# Substitutions in an antibody Fv against an eL8-family protein

The site posed a mixed chemical problem: helices, strands and loops set charged side chains beside aromatic rings and backbone polar groups. A binder had to cover the nonpolar surface without leaving polar atoms buried and unpaired. The target was a ribosomal protein eL8/eL30/eS12/Gadd45 domain-containing protein from Bacillota.

Target sequence: MQKLLNMLGLCARAGRLTTGEKACLDKIRSGGAYVALLDGASAKNAVKSITDACTYHEVPLIRTPEYALGDAIGKPGRMACVVTDEGFAKSIIKIYQSI

Starting Fv: VH: QVQLKQSGPGLVQPSQSLSITCTVSGFSLELHYIHWVRQSPGKGLEWLGVIQARGNTAYNTPFTSRLSINKDNSKSQVFFKMNSLQSNDTAIYYCARFRIGEKKSSVYWGQGTLVTVSA VL: DILLTQSPVILSVSPGERVSFSCRASQSVSNFLHWYQQRTNGSPRLLIKYATTLESGIPSRFSGSGSGTDFTLSINSVESEDIADYYCQQQLQLPYTFGAGTKLELK

Structure prediction before any mutation:
């Protein structure tokens, strides 16, 4: 998990990350998201909204440990993000699958 | 450029197994879902199943006992296997990517594999 | 499963005529209804997504309307290259389902 969070931080610094629930939903729906990540502490309605959008638009979804997401991307309190770059998304999925 | 290329036999004897390989290029199986759909004169277009990016599968209820979908991400290949074929399984079988976005869509179909099950 | 009923089975028209294809769902699919064209010996091709949105690269003579359970595909002036089968598909939930299709032919 820490390797995944470190890669996510790299992705954020490279400008290949969209954060915030509404912006993530817009990106998932538009076809611009390769992977979505949702913090374990996310509110019930946000979890449902993001999970449904990922299902409808066939975007892989990863859950992070509680309160880990925002810290990893340098935006404390953020509960959702999407990866907008295929290369970073492949690396994140590969790391996740090795856990 | 995105392509899905299908291989596999065209003529199958009754009660035998069907195997089709879908080889993808221009995208990563690690990030995308691959669906299987068949097209027959009797039932038209019929969704059979999906393998998701993580490798988990879902199958249409009539096929759960005889359908198996697997993949090899490193070879960019998806493997479709269906057992116990009968004459009503005669159809064109497709692999497809169905990621539809409101602004960007990534919908691609394989060329299809005609499978004939002799009577 | 969500049943999609397409009508009519066959449309026979002259070039330049306007045509409409009907698709009705057994329950609401919201706007998760897509239209495909299939030419002889070809794979299906996405025309309209989310009931009303034209896919990139599709001629503007194609349009879609409707939501919920009743959907229409229209061609405002049919050309000879439009001879094909047309299918609706719902992608709200698994199993994904398709209509039986409408064949477009020229007189």
């Amino acid at each position: 998990m820490q390797k995944l969070l470190n890669m996510l931080g790299l992705c954020a610094r490279a400008g290949r990350l969209t954060t915030g629930e509404k912006a993530c939903l817009d990106k998932i729906r538009s076809g611009g998201a390769y992977v979505a990540l949702l913090d374990g502490a996310s509110a019930k309605n946000a979890v449902k909204s993001i999970t449904d959008a990922c299902t409808y638009h066939e975007v892989p979804l990863i859950r992070t440990p509680e309160y880990a997401l925002g810290d990893a991307i340098g935006k404390p309190g953020r509960m959702a993000c999407v990866v907008t770059d295929e290369g970073f998304a492949k690396s994140i999925i590969k790391i996740y699958q090795s856990i | 450029q995105v392509q899905l290329k299908q291989s596999g036999p065209g003529l199958v004897q009754p009660s035998q197994s069907l195997s089709i390989t879908c080889t993808v290029s221009g995208f990563s199986l690690e990030l995308h879902y691959i669906h299987w759909v068949r097209q027959s004169p009797g039932k038209g277009l019929e969704w059979l199943g999906v393998i998701q990016a993580r490798g988990n599968t879902a199958y249409n209820t009539p096929f759960t006992s005889r359908l198996s979908i697997n993949k090899d991400n490193s070879k960019s290949q998806v493997f479709f296997k269906m057992n116990s074929l009968q004459s009503n399984d005669t159809a064109i079988y497709y692999c497809a990517r169905f990621r539809i976005g409101e602004k960007k869509s990534s919908v691609y179909w394989g060329q299809g594999t005609l499978v004939t099950v002799s009577a | 499963d969500i049943l999609l009923t397409q009508s009519p089975v066959i449309l026979s028209v002259s070039p330049g005529e306007r045509v409409s294809f009907s698709c009705r769902a057994s329950q609401s699919v919201s706007n998760f209804l897509h239209w495909y064209q299939q030419r002889t010996n070809g794979s299906p091709r996405l025309l309209i997504k989310y009931a009303t949105t034209l896919e990139s690269g599709i001629p503007s003579r194609f349009s879609g309307s409707g939501s919920g359970t009743d959907f229409t595909l229209s061609i405002n002036s049919v050309e000879s290259e439009d001879i094909a089968d047309y299918y609706c598909q719902q992608q709200l939930q698994l199993p994904y389902t398709f209509g039986a299709g409408t064949k477009l032919e020229l007189k």

HC and LC denote the binder's heavy and light chains, each numbered sequentially rather than by an antibody scheme. All structures and binding outcomes were computed, and none was measured. Each round altered the baseline, the best design up to that point.

## Round 1: HC Y33D

Aspartate replaced HC Y33, a CDR-H1 residue that lay against target E58. Owing to Y33D, the complex was predicted to weaken greatly. No reliable pose emerged, but removing a ring and placing one carboxylate beside another was probably costly.

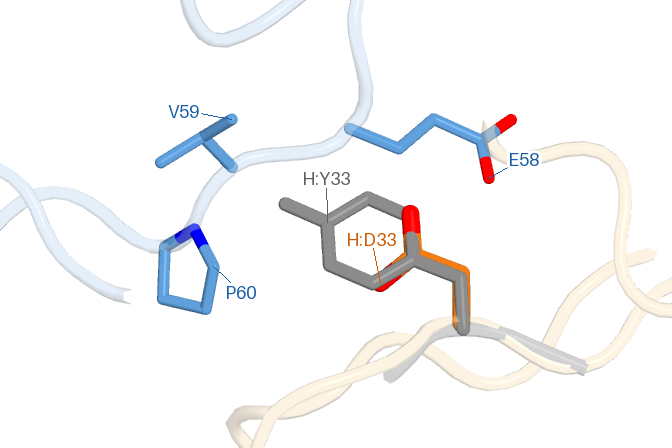
HC Y33D overlaid on the earlier pose, with the old side chain gray, the new one orange, and target E58, V59 and P60 blue. Each close-up shows one of several predicted models, with close polar atoms joined by dashes; some don't hold up in repeat predictions, and the text doesn't count them.

## Round 2: HC Y33F

Phenylalanine kept the ring beside target E58 and removed only the hydroxyl. The predicted effect on binding was entered as unfavorable. The pose was uncertain, though a milder loss than with aspartate suggested that both ring and hydroxyl contributed.

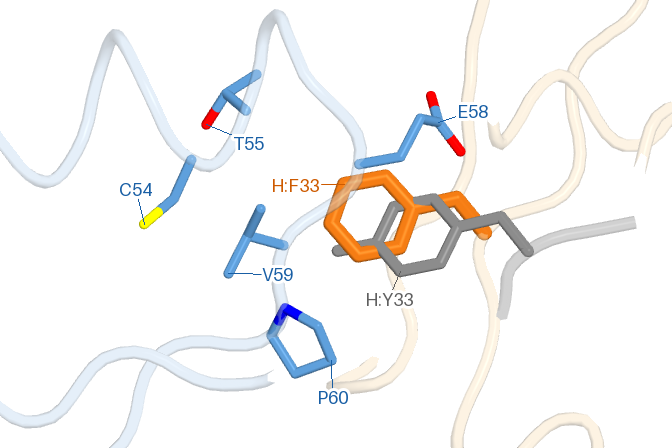
HC Y33F with target C54, T55, E58, V59 and P60.

## Round 3: LC Y50K

LC Y50 in CDR-L2, which rested on target H57 and hydrogen-bonded to it, became lysine. The call for Y50K was that predicted binding went down. The complex could not be placed with confidence; a flexible, charged side chain may have been a poor neighbor for the histidine.

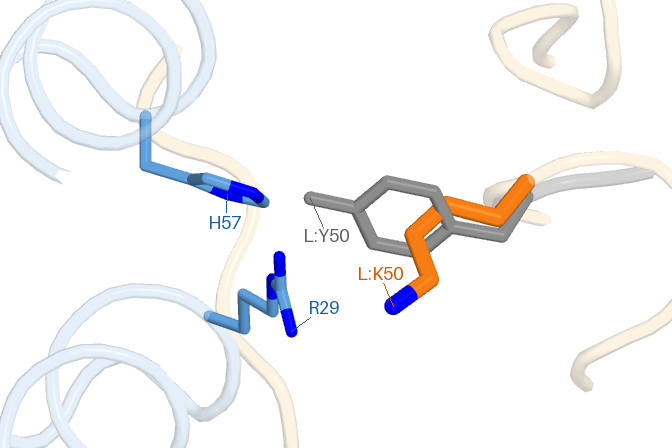
LC Y50K overlaid on the earlier pose, with target R29 and H57.

## Round 4: HC L31F

Phenylalanine replaced HC L31, which nestled among target Y34, E86, A89 and K90. The computed verdict on this variant was strongly destabilizing for binding. No dependable geometry resulted, but the rigid ring plausibly overfilled a space that suited leucine.

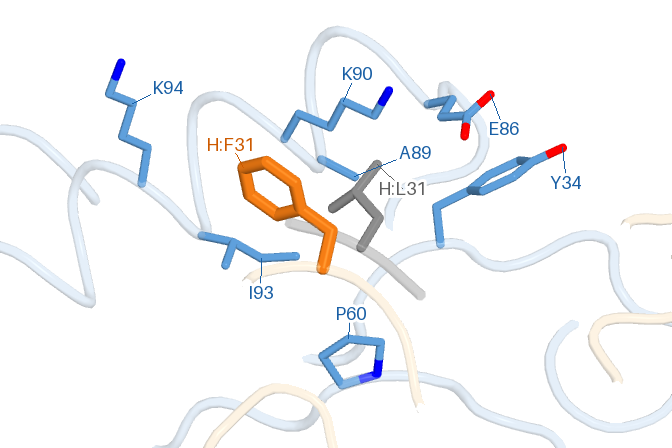
HC L31F with target residues including Y34, E86, A89 and K90.

## Round 5: HC F27H

HC F27 in CDR-H1, which only grazed target E86, became histidine. What F27H did to modelled binding was weaken it severely. The pose was unresolved, and so slight a contact did not explain the loss. The phenylalanine may have supported the loop from within.

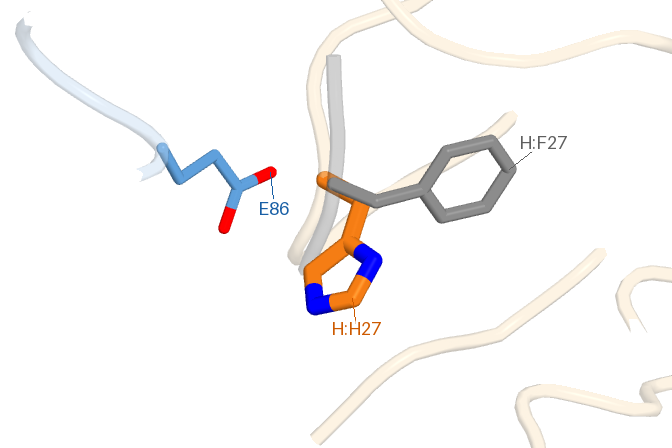
HC F27H with target E86.

## Round 6: HC S28G

Glycine replaced HC S28, which leaned against target K90. Versus the baseline, S28G was predicted to bind far worse, and it yielded no trustworthy pose. Removing the side chain could have both cost that contact and loosened CDR-H1.

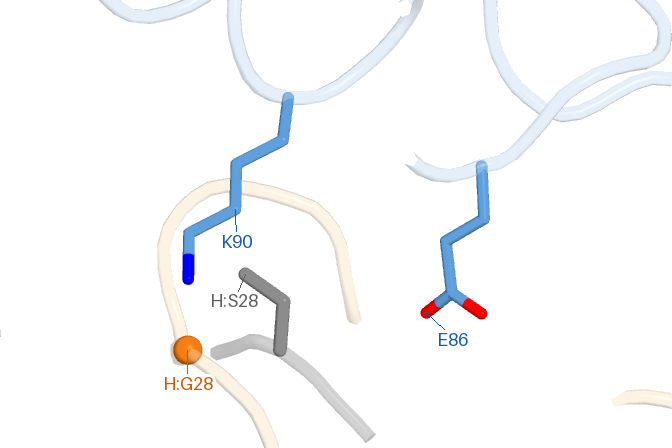
HC S28G with target E86 and K90.

## Round 7: HC Y33Q

The tyrosine against target E58 became glutamine, a neutral hydrogen-bonding residue. Owing to Y33Q, the modelled complex weakened sharply. Its arrangement remained uncertain, but polarity alone apparently could not stand in for the ring.

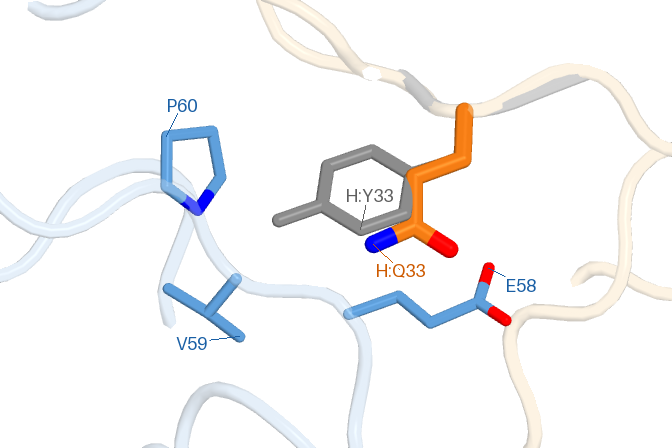
HC Y33Q overlaid on the earlier pose, with target E58, V59 and P60.

## Round 8: LC F32D

Aspartate replaced LC F32, the CDR-L1 ring that met target Y56. The entry for F32D listed its predicted effect on binding as highly unfavorable. No clear pose was found. The substitution probably traded an aromatic contact for a charge that was expensive to remove from water.

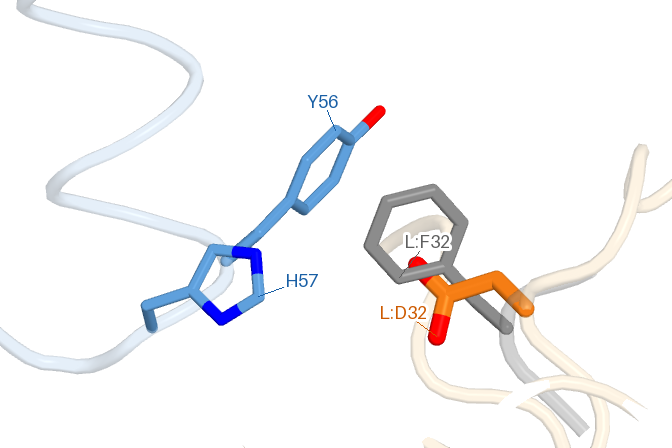
LC F32D with target Y56 and H57.

## Round 9: HC Y33M

Methionine put a flexible, nonpolar chain where HC Y33 had contacted target E58. The call was that expected binding fell steeply. With no secure pose, the tentative reading was that hydrophobicity could not replace a flat aromatic face.

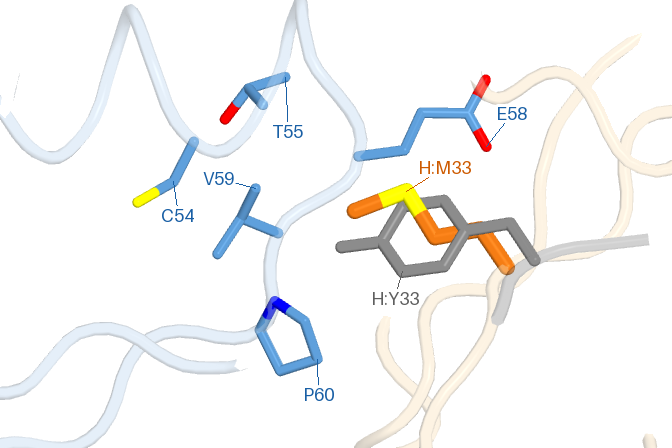
HC Y33M with target C54, T55, E58, V59 and P60.

## Round 10: HC K104I

Isoleucine replaced HC K104 in CDR-H3, which touched target G31 and shared a backbone-to-backbone hydrogen bond with target S30. The predicted verdict was stabilizing for binding, and K104I entered the baseline. Both contacts persisted, so they did not explain the gain. A β-branched residue may have steadied the loop or covered the glycine more favorably.

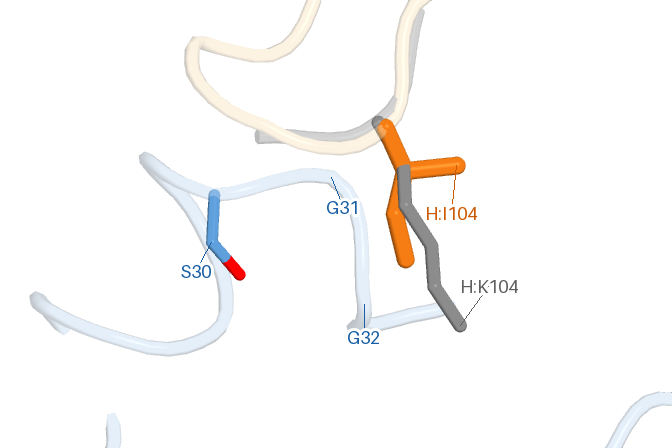
HC K104I with target S30, G31 and G32.

## Round 11: HC Y33V

In the new baseline, HC Y33 still lay against target E58 and was changed to valine. What Y33V did to predicted binding was weaken it greatly. No convincing pose emerged; valine was probably too short to supply the ring's contact surface.

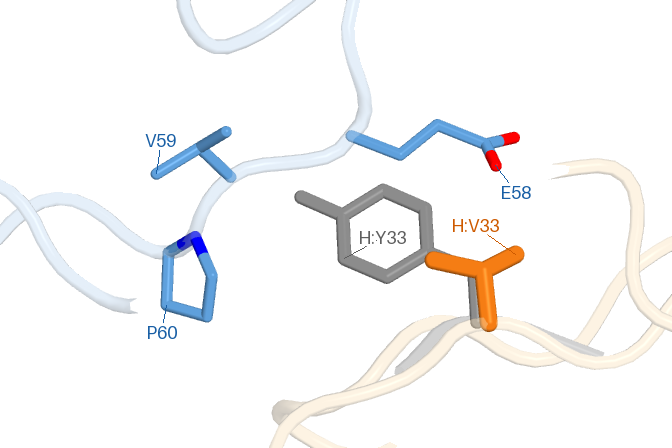
HC Y33V with target E58, V59 and P60.

## Round 12: HC K103Q

Glutamine replaced HC K103, which sat against target S30 with their backbones hydrogen-bonded. Versus the baseline, K103Q was expected to bind far worse. Both interactions survived, but neighboring HC E102 lost its packing against target R29. The lysine's length or charge may have helped to organize the loop.

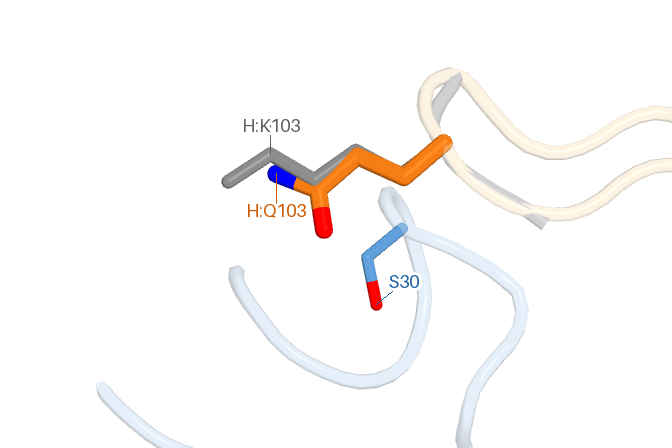
HC K103Q with target S30.

## Round 13: LC Y50I

Isoleucine replaced LC Y50, removing the ring and hydroxyl that engaged target H57. Owing to Y50I, the complex was predicted to strengthen greatly, and the substitution joined HC K104I in the baseline.

LC I50 only brushed target H57, while contacts changed in CDR-H3. HC R99 gained a hydrogen bond to the backbone of target G31, and HC E102 gained a backbone-to-backbone bond with target S30 as HC I104 lost its own. A compact, uncharged residue may have let that loop settle better, in a way lysine had not.

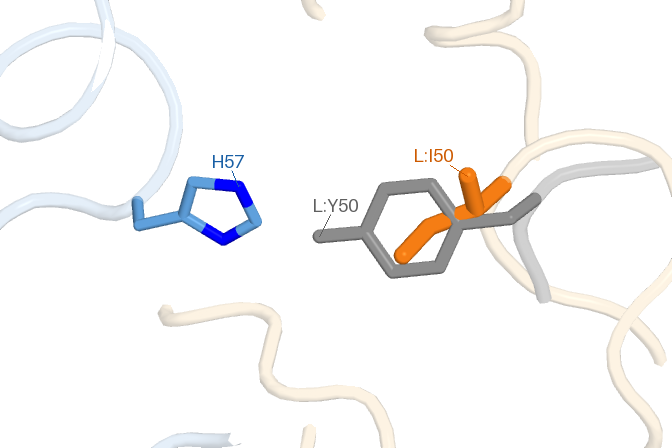
LC Y50I with target H57.

## Round 14: HC I100F

HC I100, whose backbone hydrogen-bonded to target H57, became phenylalanine. Its computed effect on binding was entered as strongly unfavorable. That bond remained and LC Q91 gained one to target E58, but HC R54 lost its backbone bond to target Q97. The larger ring may have disturbed the wider fit by more than a new bond could repay.

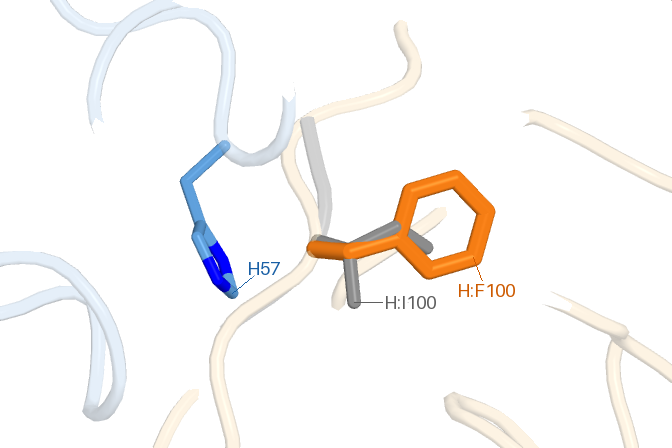
HC I100F with target H57.

## Round 15: HC G101F

Phenylalanine replaced HC G101, which skimmed target R29, S30 and G31. The call for G101F was that predicted binding dropped sharply.

The pose shifted. HC F101 met target Y34, HC R99 bonded to that tyrosine's backbone, HC E102 reached target G32, and LC F32 reached target R29. Meanwhile HC S28 left target K90, and HC L31 lost target Y34 and E86. The added bulk seemed to be accommodated at the expense of CDR-H1.

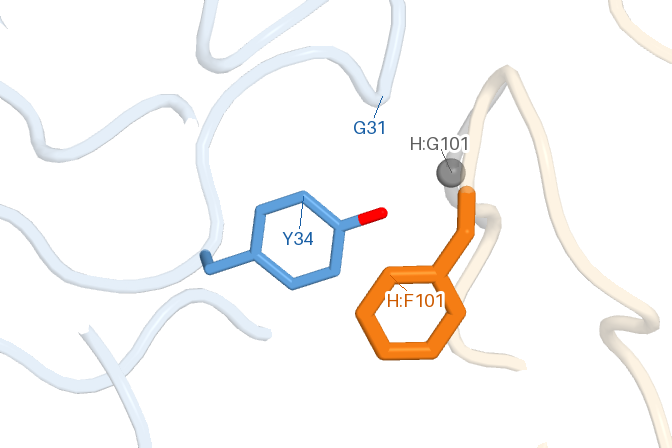
HC G101F, with the old binder overlaid on the new pose, beside target G31 and Y34.

## Round 16: HC E102K

Lysine reversed the charge of HC E102, whose backbone bonded to those of target R29 and S30. The modelled verdict was destabilizing for binding. The backbone pairing held, leaving repulsion from target R29 as a plausible cause.

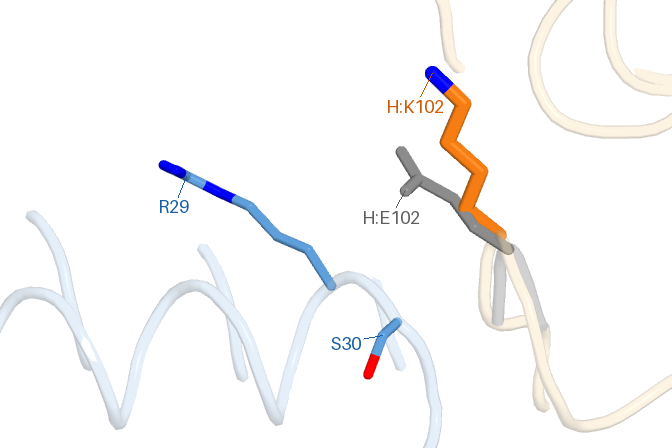
HC E102K with target R29 and S30.

## Round 17: HC R99Q

Glutamine replaced HC R99, which hydrogen-bonded to the backbone of target G31 and A33. What R99Q did to computed binding was weaken it severely.

HC Q99 made only glancing contact with target A33, H57, E58 and V59. The backbone bond to target S30 reverted from HC E102 to HC I104, and HC R54 lost its packing against target Q97. Glutamine probably lacked the reach and the array of donors to anchor the loop.

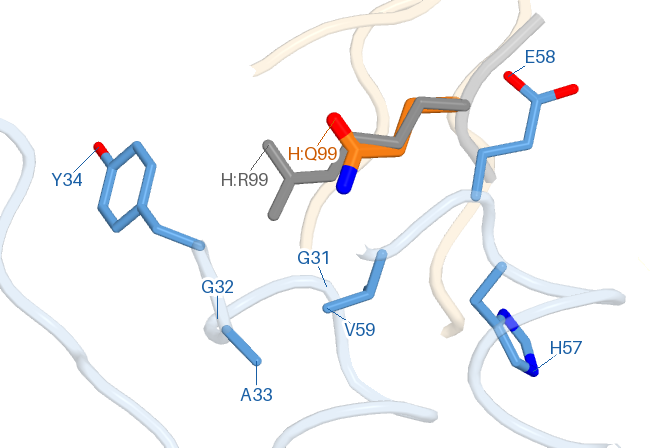
HC R99Q with target residues including G31, A33, H57, E58 and V59.

## Round 18: HC G101P

Proline replaced HC G101, which lightly touched target R29, S30 and G31. Versus the baseline, G101P was predicted to bind far worse. HC P101 pressed against target G31, but HC E102 lost its backbone bond to target S30, and HC R54 its packing against target Q97. Together with G101F, this suggested a need for glycine's small size or backbone freedom.

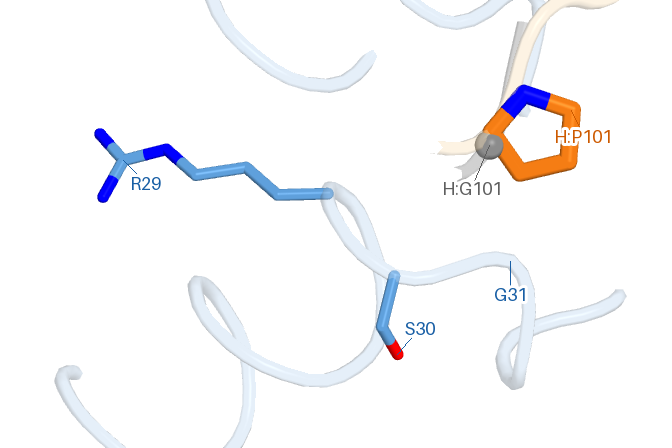
HC G101P with target R29, S30 and G31.

## Final design: HC K104I/LC Y50I

The best design carried HC K104I/LC Y50I. It was predicted to bind far better than the starting Fv, and its interface was modelled with confidence.

Final Fv: VH: QVQLKQSGPGLVQPSQSLSITCTVSGFSLELHYIHWVRQSPGKGLEWLGVIQARGNTAYNTPFTSRLSINKDNSKSQVFFKMNSLQSNDTAIYYCARFRIGEKISSVYWGQGTLVTVSA VL: DILLTQSPVILSVSPGERVSFSCRASQSVSNFLHWYQQRTNGSPRLLIKIATTLESGIPSRFSGSGSGTDFTLSINSVESEDIADYYCQQQLQLPYTFGAGTKLELK

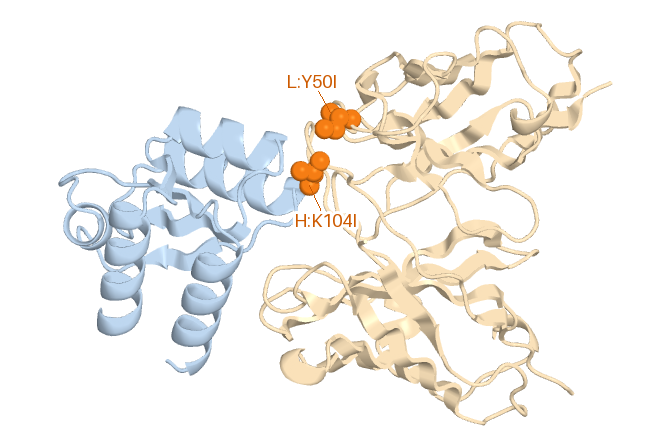
The whole final complex, with the target pale blue, the binder pale orange, and the HC I104 and LC I50 side chains as orange spheres.

## What the predictions favored

The predictions favored a CDR-H3 that engaged the target's backbone from R29 to A33. That meant arginine at HC 99 as a long hydrogen-bond donor, isoleucine over phenylalanine at HC 100, and glycine at HC 101. Glutamate at HC 102 and lysine at HC 103 were preferred even though their hydrogen bonds ran through the backbone. Isoleucine suited both HC 104, over target G31, and LC 50, where the hydrogen bond to target H57 was dispensable.

Elsewhere, they favored tyrosine at HC 33 against target E58, leucine at HC 31 among target Y34, E86, A89 and K90, and serine at HC 28. Phenylalanine was preferred at HC 27 and at LC 32, the latter against target Y56. HC H35 and LC Y96 bonded to target E58, and HC R54 engaged target L61, Y96 and Q97, but these binder positions were never varied.

The substitutions to avoid, on these predictions, were those that removed the ring or hydroxyl at HC 33, put a bulky ring at HC 31, 100 or 101, or stiffened HC 101 with proline. The same held for introducing charge at LC 32 or 50, and for removing or reversing it at HC 99, 102 or 103.